Student: Which surface does this nanobody cover on its target, a DUF2283 domain-containing protein from a Dehalococcoidia bacterium?

Target: MQDQRAEYDEARDRLYVQLLDESVDNTVALDDRRSVDYTADGRIVGVQFAKPFAGGINLSGIPLARVVGALILQSGHKFRMVE

Starting nanobody: QVQLVESGGGLVQAGGSLRLSCAASGNIRSLSILGWYRQTPGSQRELVATIGGNIFSSAGNTNYVDSVKGRFTISGDNAKNTVYLQMSSLKPEDTAVYYCNLINLNSRLNTADEYWGQGTQVTVSS

Co-folded model of the target and the binder:
Amino acid sequence: MQDQRAEYDEARDRLYVQLLDESVDNTVALDDRRSVDYTADGRIVGVQFAKPFAGGINLSGIPLARVVGALILQSGHKFRMVE
Amino acid sequence: QVQLVESGGGLVQAGGSLRLSCAASGNIRSLSILGWYRQTPGSQRELVATIGGNIFSSAGNTNYVDSVKGRFTISGDNAKNTVYLQMSSLKPEDTAVYYCNLINLNSRLNTADEYWGQGTQVTVSS
């Protein structure tokens, strides 16, 4: 399995963008649609988006937003980008 | 600090081939993402292809936009710190300035730096 990727679960309308292949120690919710997973030593493992097809993807305030956006583009999945 | 230099552009007839090079210098981290983009006058830069993970090896993760799948191939060469875009079956609509983009991720600090090359012109005549 590749270290960096964006995986879309069409059945649940959920997108996970993984930056590291490491164990998740804790998760921080940014809001009801976006959360960030961290290792024990504070490195970002990945970002989860709820309902990206229905509600679009908001990258504002996401740590490493440029990396996250690039991985979404690399995946070939097309989502509406919102404010 | 990273510098990117594109080369390999030029004039070619439709159906022809070109290989673009993106030579990188400086400290490139193992979790980098390199993308080729292209731009015509009056338009935004559009993604063409990406390679991620280990961008200078054959094991890098590649993806392509639909309009170039089967015609373009992105690959890396670790010995030369260079990523290539092999373009085949070129069409007039491939005419553009091609740019190399690198996102250099520092996972220890949760930071990333972005770099662009100067661009190389590809002109495909019919």
């Amino acid at each position: 399995m590749q270290d960096q990727r964006a995986e879309y679960d069409e059945a649940r309308d959920r997108l996970y963008v993984q930056l590291l292949d490491e164990s998740v120690d804790n998760t921080v919710a940014l809001d009801d649609r976006r959360s960030v997973d961290y290792t024990a030593d504070g490195r970002i493992v990945g970002v989860q988006f709820a309902k990206p097809f229905a509600g679009g993807i908001n990258l504002s305030g996401i740590p490493l937003a440029r990396v996250v956006g690039a991985l979404i583009l690399q995946s070939g999945h097309k989502f509406r980008m919102v404010e | 600090q990273v510098q990117l230099v594109e080369s390999g552009g030029g004039l070619v007839q439709a159906g022809g081939s070109l290989r673009l090079s993106c030579a990188a210098s400086g400290n490139i981290r193992s979790l980098s993402i390199l993308g080729w983009y292209r731009q015509t006058p009056g338009s935004q830069r559009e993604l063409v292809a990406t390679i991620g993970g280990n961008i200078f090896s054959s094991a890098g993760n590649t993806n392509y936009v639909d309009s170039v799948k089967g015609r373009f191939t992105i690959s890396g060469d670790n010995a030369k710190n260079t990523v290539y875009l092999q373009m085949s079956s070129l069409k007039p609509e491939d005419t553009a300035v091609y740019y190399c983009n690198l996102i250099n991720l520092n996972s220890r600090l949760n930071t990333a730096d972005e770099y662009w090359g100067q661009g190389t012109q590809v002109t495909v005549s019919s």

Tutor: It covers the target's helical residues Arg66, Val67, Leu71, Leu73 and Gln74, along with Gln4 on a strand and loop residues including Leu20, Gly42, Ile44 and Leu64. Numbering is sequential along each chain, with no antibody scheme. Every structure and binding effect here is computed, not measured.

Student: What does p.Asn110Asp/p.Thr111Ser do in the nanobody's CDR3?

Tutor: It is predicted to be very harmful, leaving no reliable pose. In the parent sequence, Asn110 hydrogen-bonds to the backbone of target Gly42 and Ile44, while Thr111 only grazes target Leu64. Aspartate lacks the amide's hydrogen-bond donor, which may matter, but the two substitutions cannot be separated.

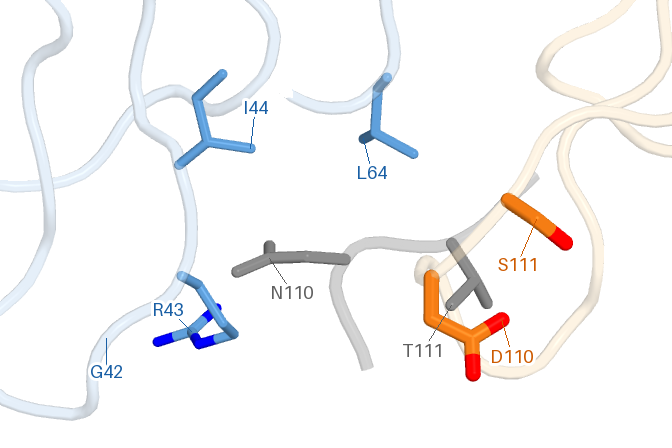
p.Asn110Asp/p.Thr111Ser near target Gly42, Arg43, Ile44 and Leu64, with old side chains gray, new ones orange and target residues blue. Only one of the repeated predictions is pictured each time, with dashes for its possible hydrogen bonds; the text counts only contacts that most of the models share.

Student: And p.Asn110Thr/p.Ala112Tyr?

Tutor: This pair is predicted to impair binding. Tyr112 lies against target Leu64, Arg66 and Val67, where alanine makes little contact. Thr110, however, loses the backbone hydrogen bonds, and binder Ser107 leaves target Leu20. The added packing perhaps fails to repay such losses.

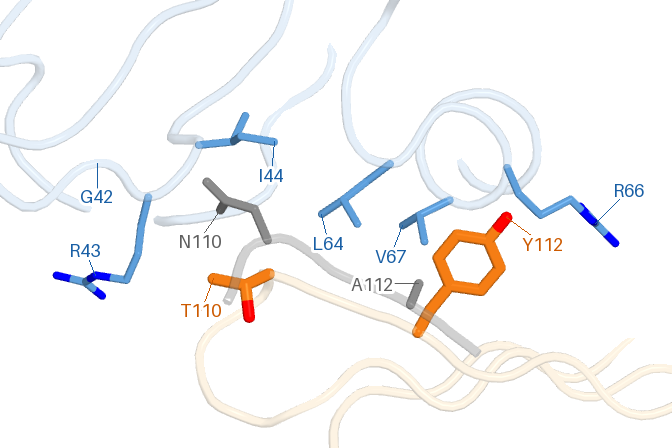
p.Asn110Thr/p.Ala112Tyr with target Gly42, Ile44, Leu64, Arg66 and Val67.

Student: What about p.Ile103His, also in CDR3?

Tutor: It is predicted to impair binding severely, and the pose becomes uncertain. Ile103 rests against target Arg66. Arginine has a hydrocarbon stem, which probably suits an aliphatic neighbor better than a polar ring.

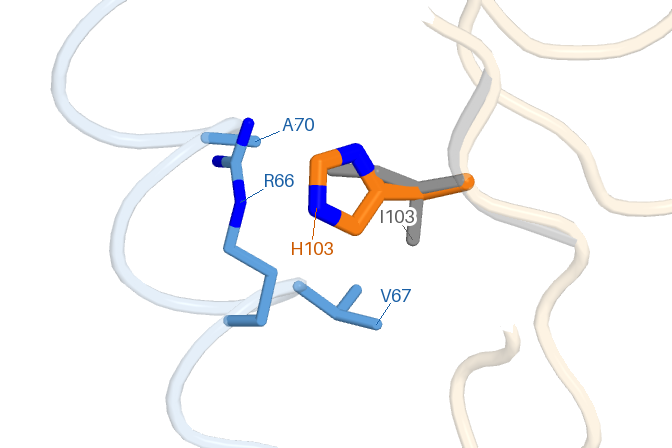
p.Ile103His, overlaid on the parent pose, with target Arg66, Val67 and Ala70.

Student: How does p.Leu105Ser fare?

Tutor: The variant is predicted to be very harmful, with no dependable placement on the target. Leu105 sits against target Leu64 and Val67, and a small, polar serine presumably cannot cover that hydrophobic patch.

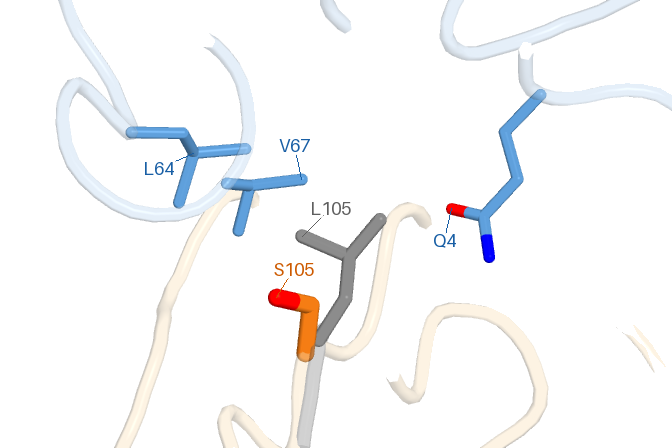
p.Leu105Ser with target Gln4, Leu64 and Val67.

Student: What happens with p.Ile103Pro?

Tutor: Here it is predicted to be harmless, though no gain, so the parent sequence stays. Proline keeps the contact with target Arg66 and adds Ala70. The pose shifts, bringing binder Tyr37, Leu47 and Thr50 into new contacts while others, including Leu105 with target Leu64, disappear. These may roughly cancel.

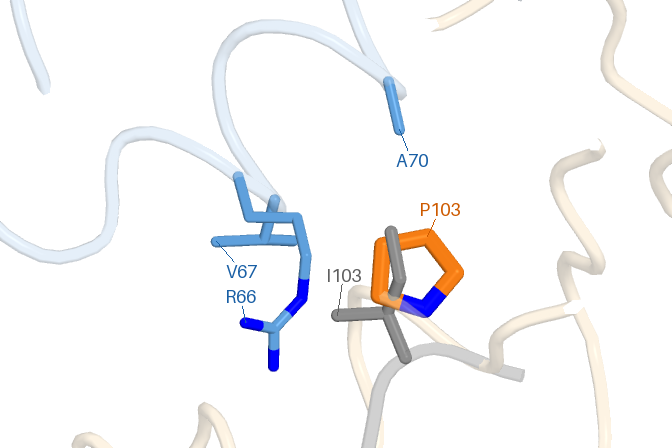
p.Ile103Pro with target Arg66, Val67 and Ala70.

Student: And next door, p.Asn104Phe?

Tutor: It is predicted to leave binding about the same and is not kept. Neither residue touches the target consistently, which probably explains why so different a side chain is tolerated.

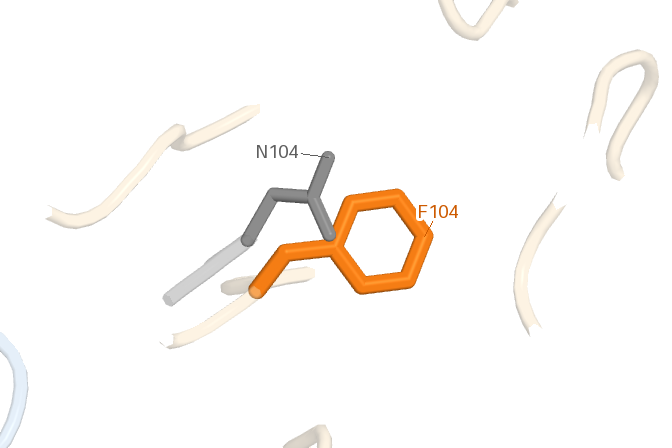
p.Asn104Phe, with no target residue near enough to draw.

Student: In CDR1, what does p.Leu31Ile do?

Tutor: This substitution is predicted to be harmless, but it is not carried forward. Both isomers lie against target Gln4. Elsewhere, new contacts with target Ala70 and Leu19 come alongside the loss of binder Asn61's backbone hydrogen bond to target Gln74.

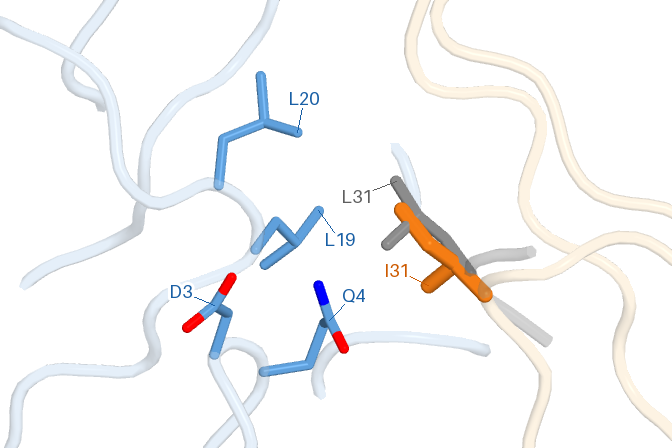
p.Leu31Ile with target Asp3, Gln4, Leu19 and Leu20.

Student: In CDR2, how about p.Thr50Ile/p.Gly52Asn?

Tutor: The pair is predicted to improve binding and becomes the parent sequence. Ile50 keeps threonine's contact with target Gln74 and also reaches Ala70, as binder Ile33 now does. Asn52 hydrogen-bonds to that glutamine, which glycine hardly touches. Nonpolar cover for the helix and a polar partner for its amide both make sense, but this variant cannot divide the credit.

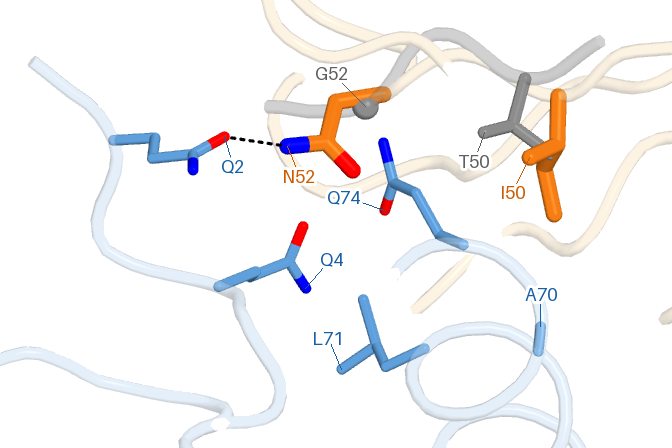
p.Thr50Ile/p.Gly52Asn with target Gln2, Gln4, Ala70, Leu71 and Gln74.

Student: What does p.Ile103Pro do in this parent sequence?

Tutor: Now it is predicted to be very harmful. Where isoleucine meets target Arg66, proline yields no trustworthy pose. Perhaps the shift that accommodates it in the starting nanobody is incompatible with the new CDR2. Tolerance in one background need not transfer to another.

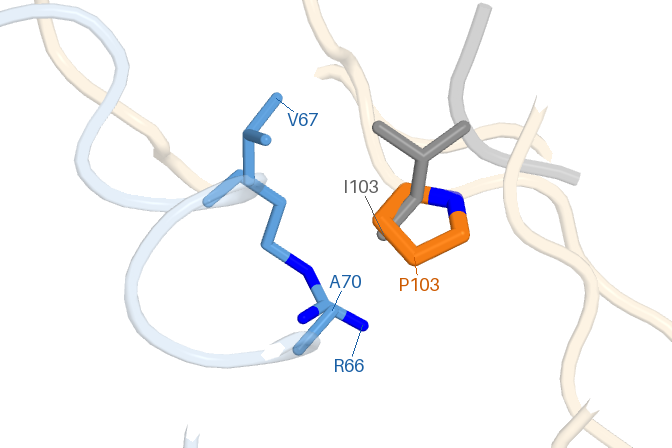
p.Ile103Pro, overlaid on the parent pose, with target Arg66, Val67 and Ala70.

Student: And p.Ser107Phe/p.Asn110Ser?

Tutor: Together they are predicted to impair binding greatly, and no clear pose emerges. Ser107 touches target Leu20, where phenylalanine might be too bulky, and serine may be too short for Asn110's bonds to the target backbone. Either could be responsible.

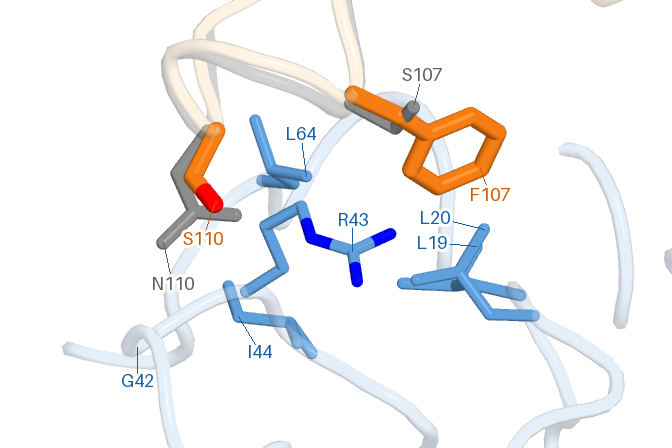
p.Ser107Phe/p.Asn110Ser with target Leu19, Leu20, Gly42, Arg43 and Ile44.

Student: What comes of p.Arg108Asp?

Tutor: The charge reversal is predicted to be very harmful. Both residues merely brush target Arg43, and no salt bridge forms, so the local contacts do not explain it. Binder Leu105 loses target Val67 and Ser107 loses target Leu20, suggesting a disturbed CDR3 loop.

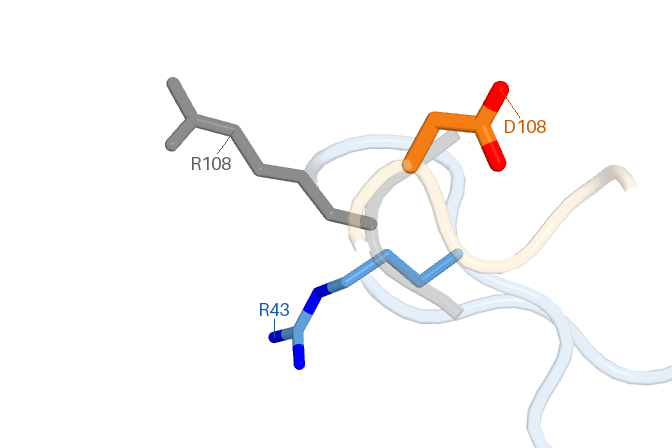
p.Arg108Asp with target Arg43.

Student: In CDR2, what about p.Ile51Asn?

Tutor: It is predicted to be helpful, and this variant becomes the parent sequence. Position 51 scarcely touches target Gln74 either way, so the effect is probably indirect. Binder Asn52 gains a backbone hydrogen bond to target Gln4 as Leu31 loses one, and Asn63 bonds to the backbone of target Leu73. Binder Leu105 trades target Val67 for Leu19.

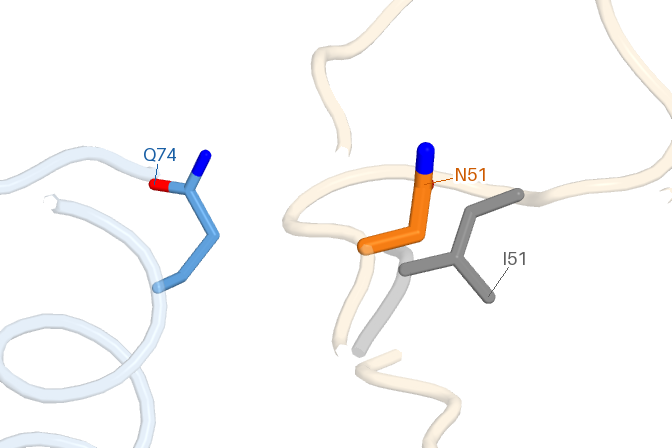
p.Ile51Asn with target Gln74.

Student: And the reversion p.Ile50Thr?

Tutor: Restoring threonine is predicted to impair binding. It hydrogen-bonds to target Gln74, but binder positions 50 and 33 both lose target Ala70, and the recently gained bonds to target Gln4 and Leu73 vanish. This isolates a contribution from Ile50 in this background, where nonpolar packing seems worth more than threonine's hydrogen bond.

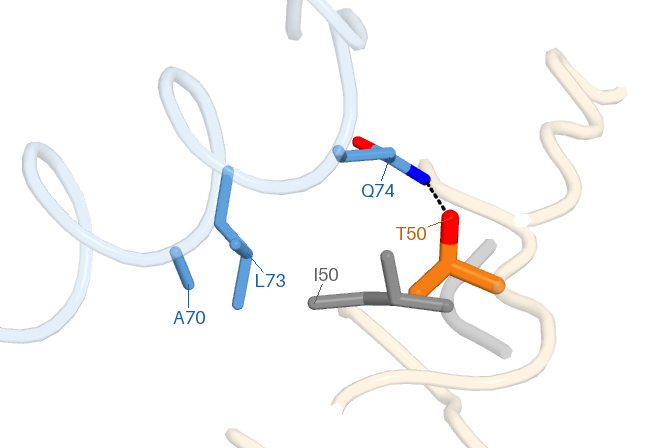
p.Ile50Thr with target Ala70, Leu73 and Gln74.

Student: How does p.Ile33Ala fare in CDR1?

Tutor: It is predicted to be highly harmful, with no convincing pose. Ile33 spans target Val67, Ala70 and Leu71, a hydrophobic helix face that alanine's lone methyl group probably cannot cover.

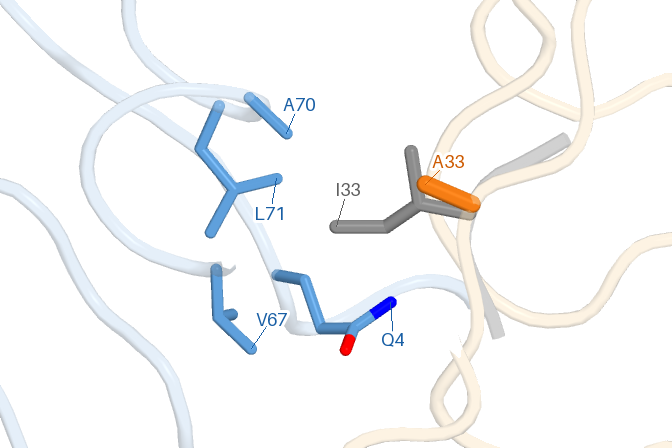
p.Ile33Ala, overlaid on the parent pose, with target Val67, Ala70 and Leu71.

Student: What does p.Gly53Arg do?

Tutor: This CDR2 substitution is predicted to be harmful. Glycine only skims target Gln2 and Gln4. Arginine reaches target Asp3, though without a salt bridge, and binder Asn52 loses its hydrogen bond to target Gln74. The bulkier, less flexible residue may displace its neighbor.

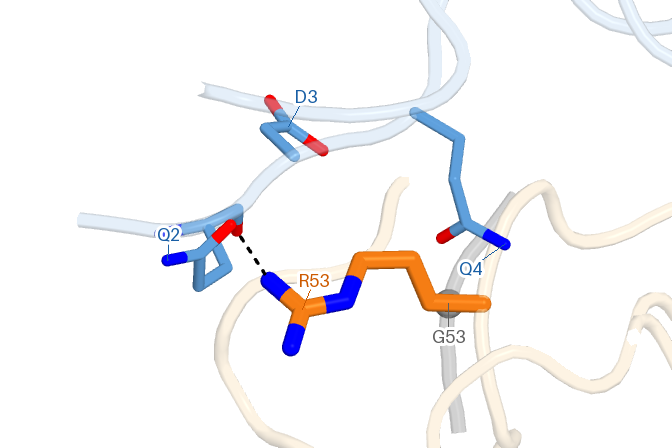
p.Gly53Arg with target Gln2, Asp3 and Gln4.

Student: And p.Ile33Arg/p.Glu114Gln?

Tutor: The combination is predicted to impair binding sharply, leaving the pose unresolved. Arginine would put a charge on the hydrophobic face Ile33 covers, while glutamine cannot keep CDR3 Glu114's salt bridge with target Arg66. Both are plausible causes, and neither is isolated.

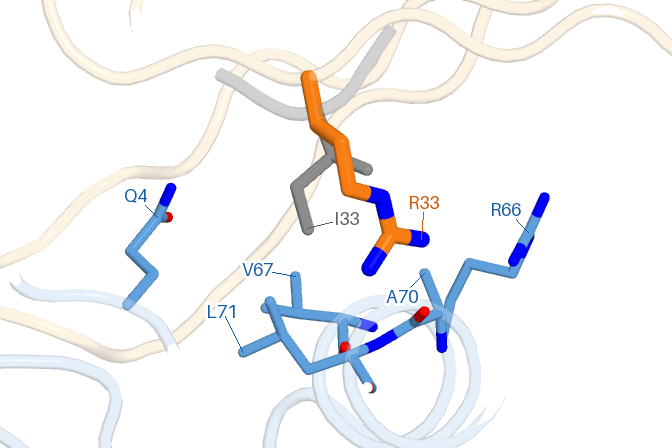
p.Ile33Arg, overlaid on the parent pose, with target Arg66, Val67, Ala70 and Leu71.

Student: Which design is best overall?

Tutor: The one carrying p.Thr50Ile/p.Ile51Asn/p.Gly52Asn. It is predicted to improve binding greatly over the start, with a confidently modelled interface.

Final nanobody: QVQLVESGGGLVQAGGSLRLSCAASGNIRSLSILGWYRQTPGSQRELVAINNGNIFSSAGNTNYVDSVKGRFTISGDNAKNTVYLQMSSLKPEDTAVYYCNLINLNSRLNTADEYWGQGTQVTVSS

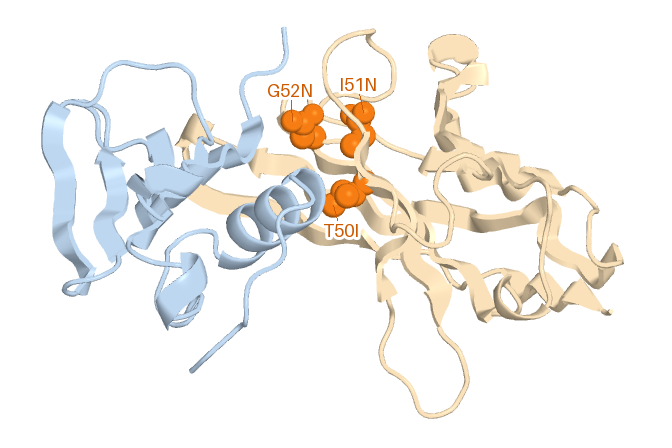
The final complex, with the target pale blue, the binder pale orange and the side chains that differ from the start as orange spheres.

Student: So what does this target want from a binder?

Tutor: The predictions favor aliphatic side chains on its helix and neighboring leucines: binder Ile33 over target Val67, Ala70 and Leu71, Ile50 against Ala70 and Gln74, Ile103 along Arg66, and Leu105 on Leu19 and Leu64.

Around these, the favored design has polar partners: binder Asn52 for target Gln4 and Gln74, Asn110 for the backbone of Gly42 and Ile44, and Asn101 and Glu114 for Arg66. None of these polar residues is varied alone, so their individual worth is less certain, although every variant replacing Asn110 fares worse.

Even with little direct contact, the predictions favor Asn51, Gly53 and Arg108 in the binder, perhaps for loop shape. They argue against shrinking Ile33 or Leu105, putting polar residues at 50, 103 or 105, and combining Pro103 with the new CDR2.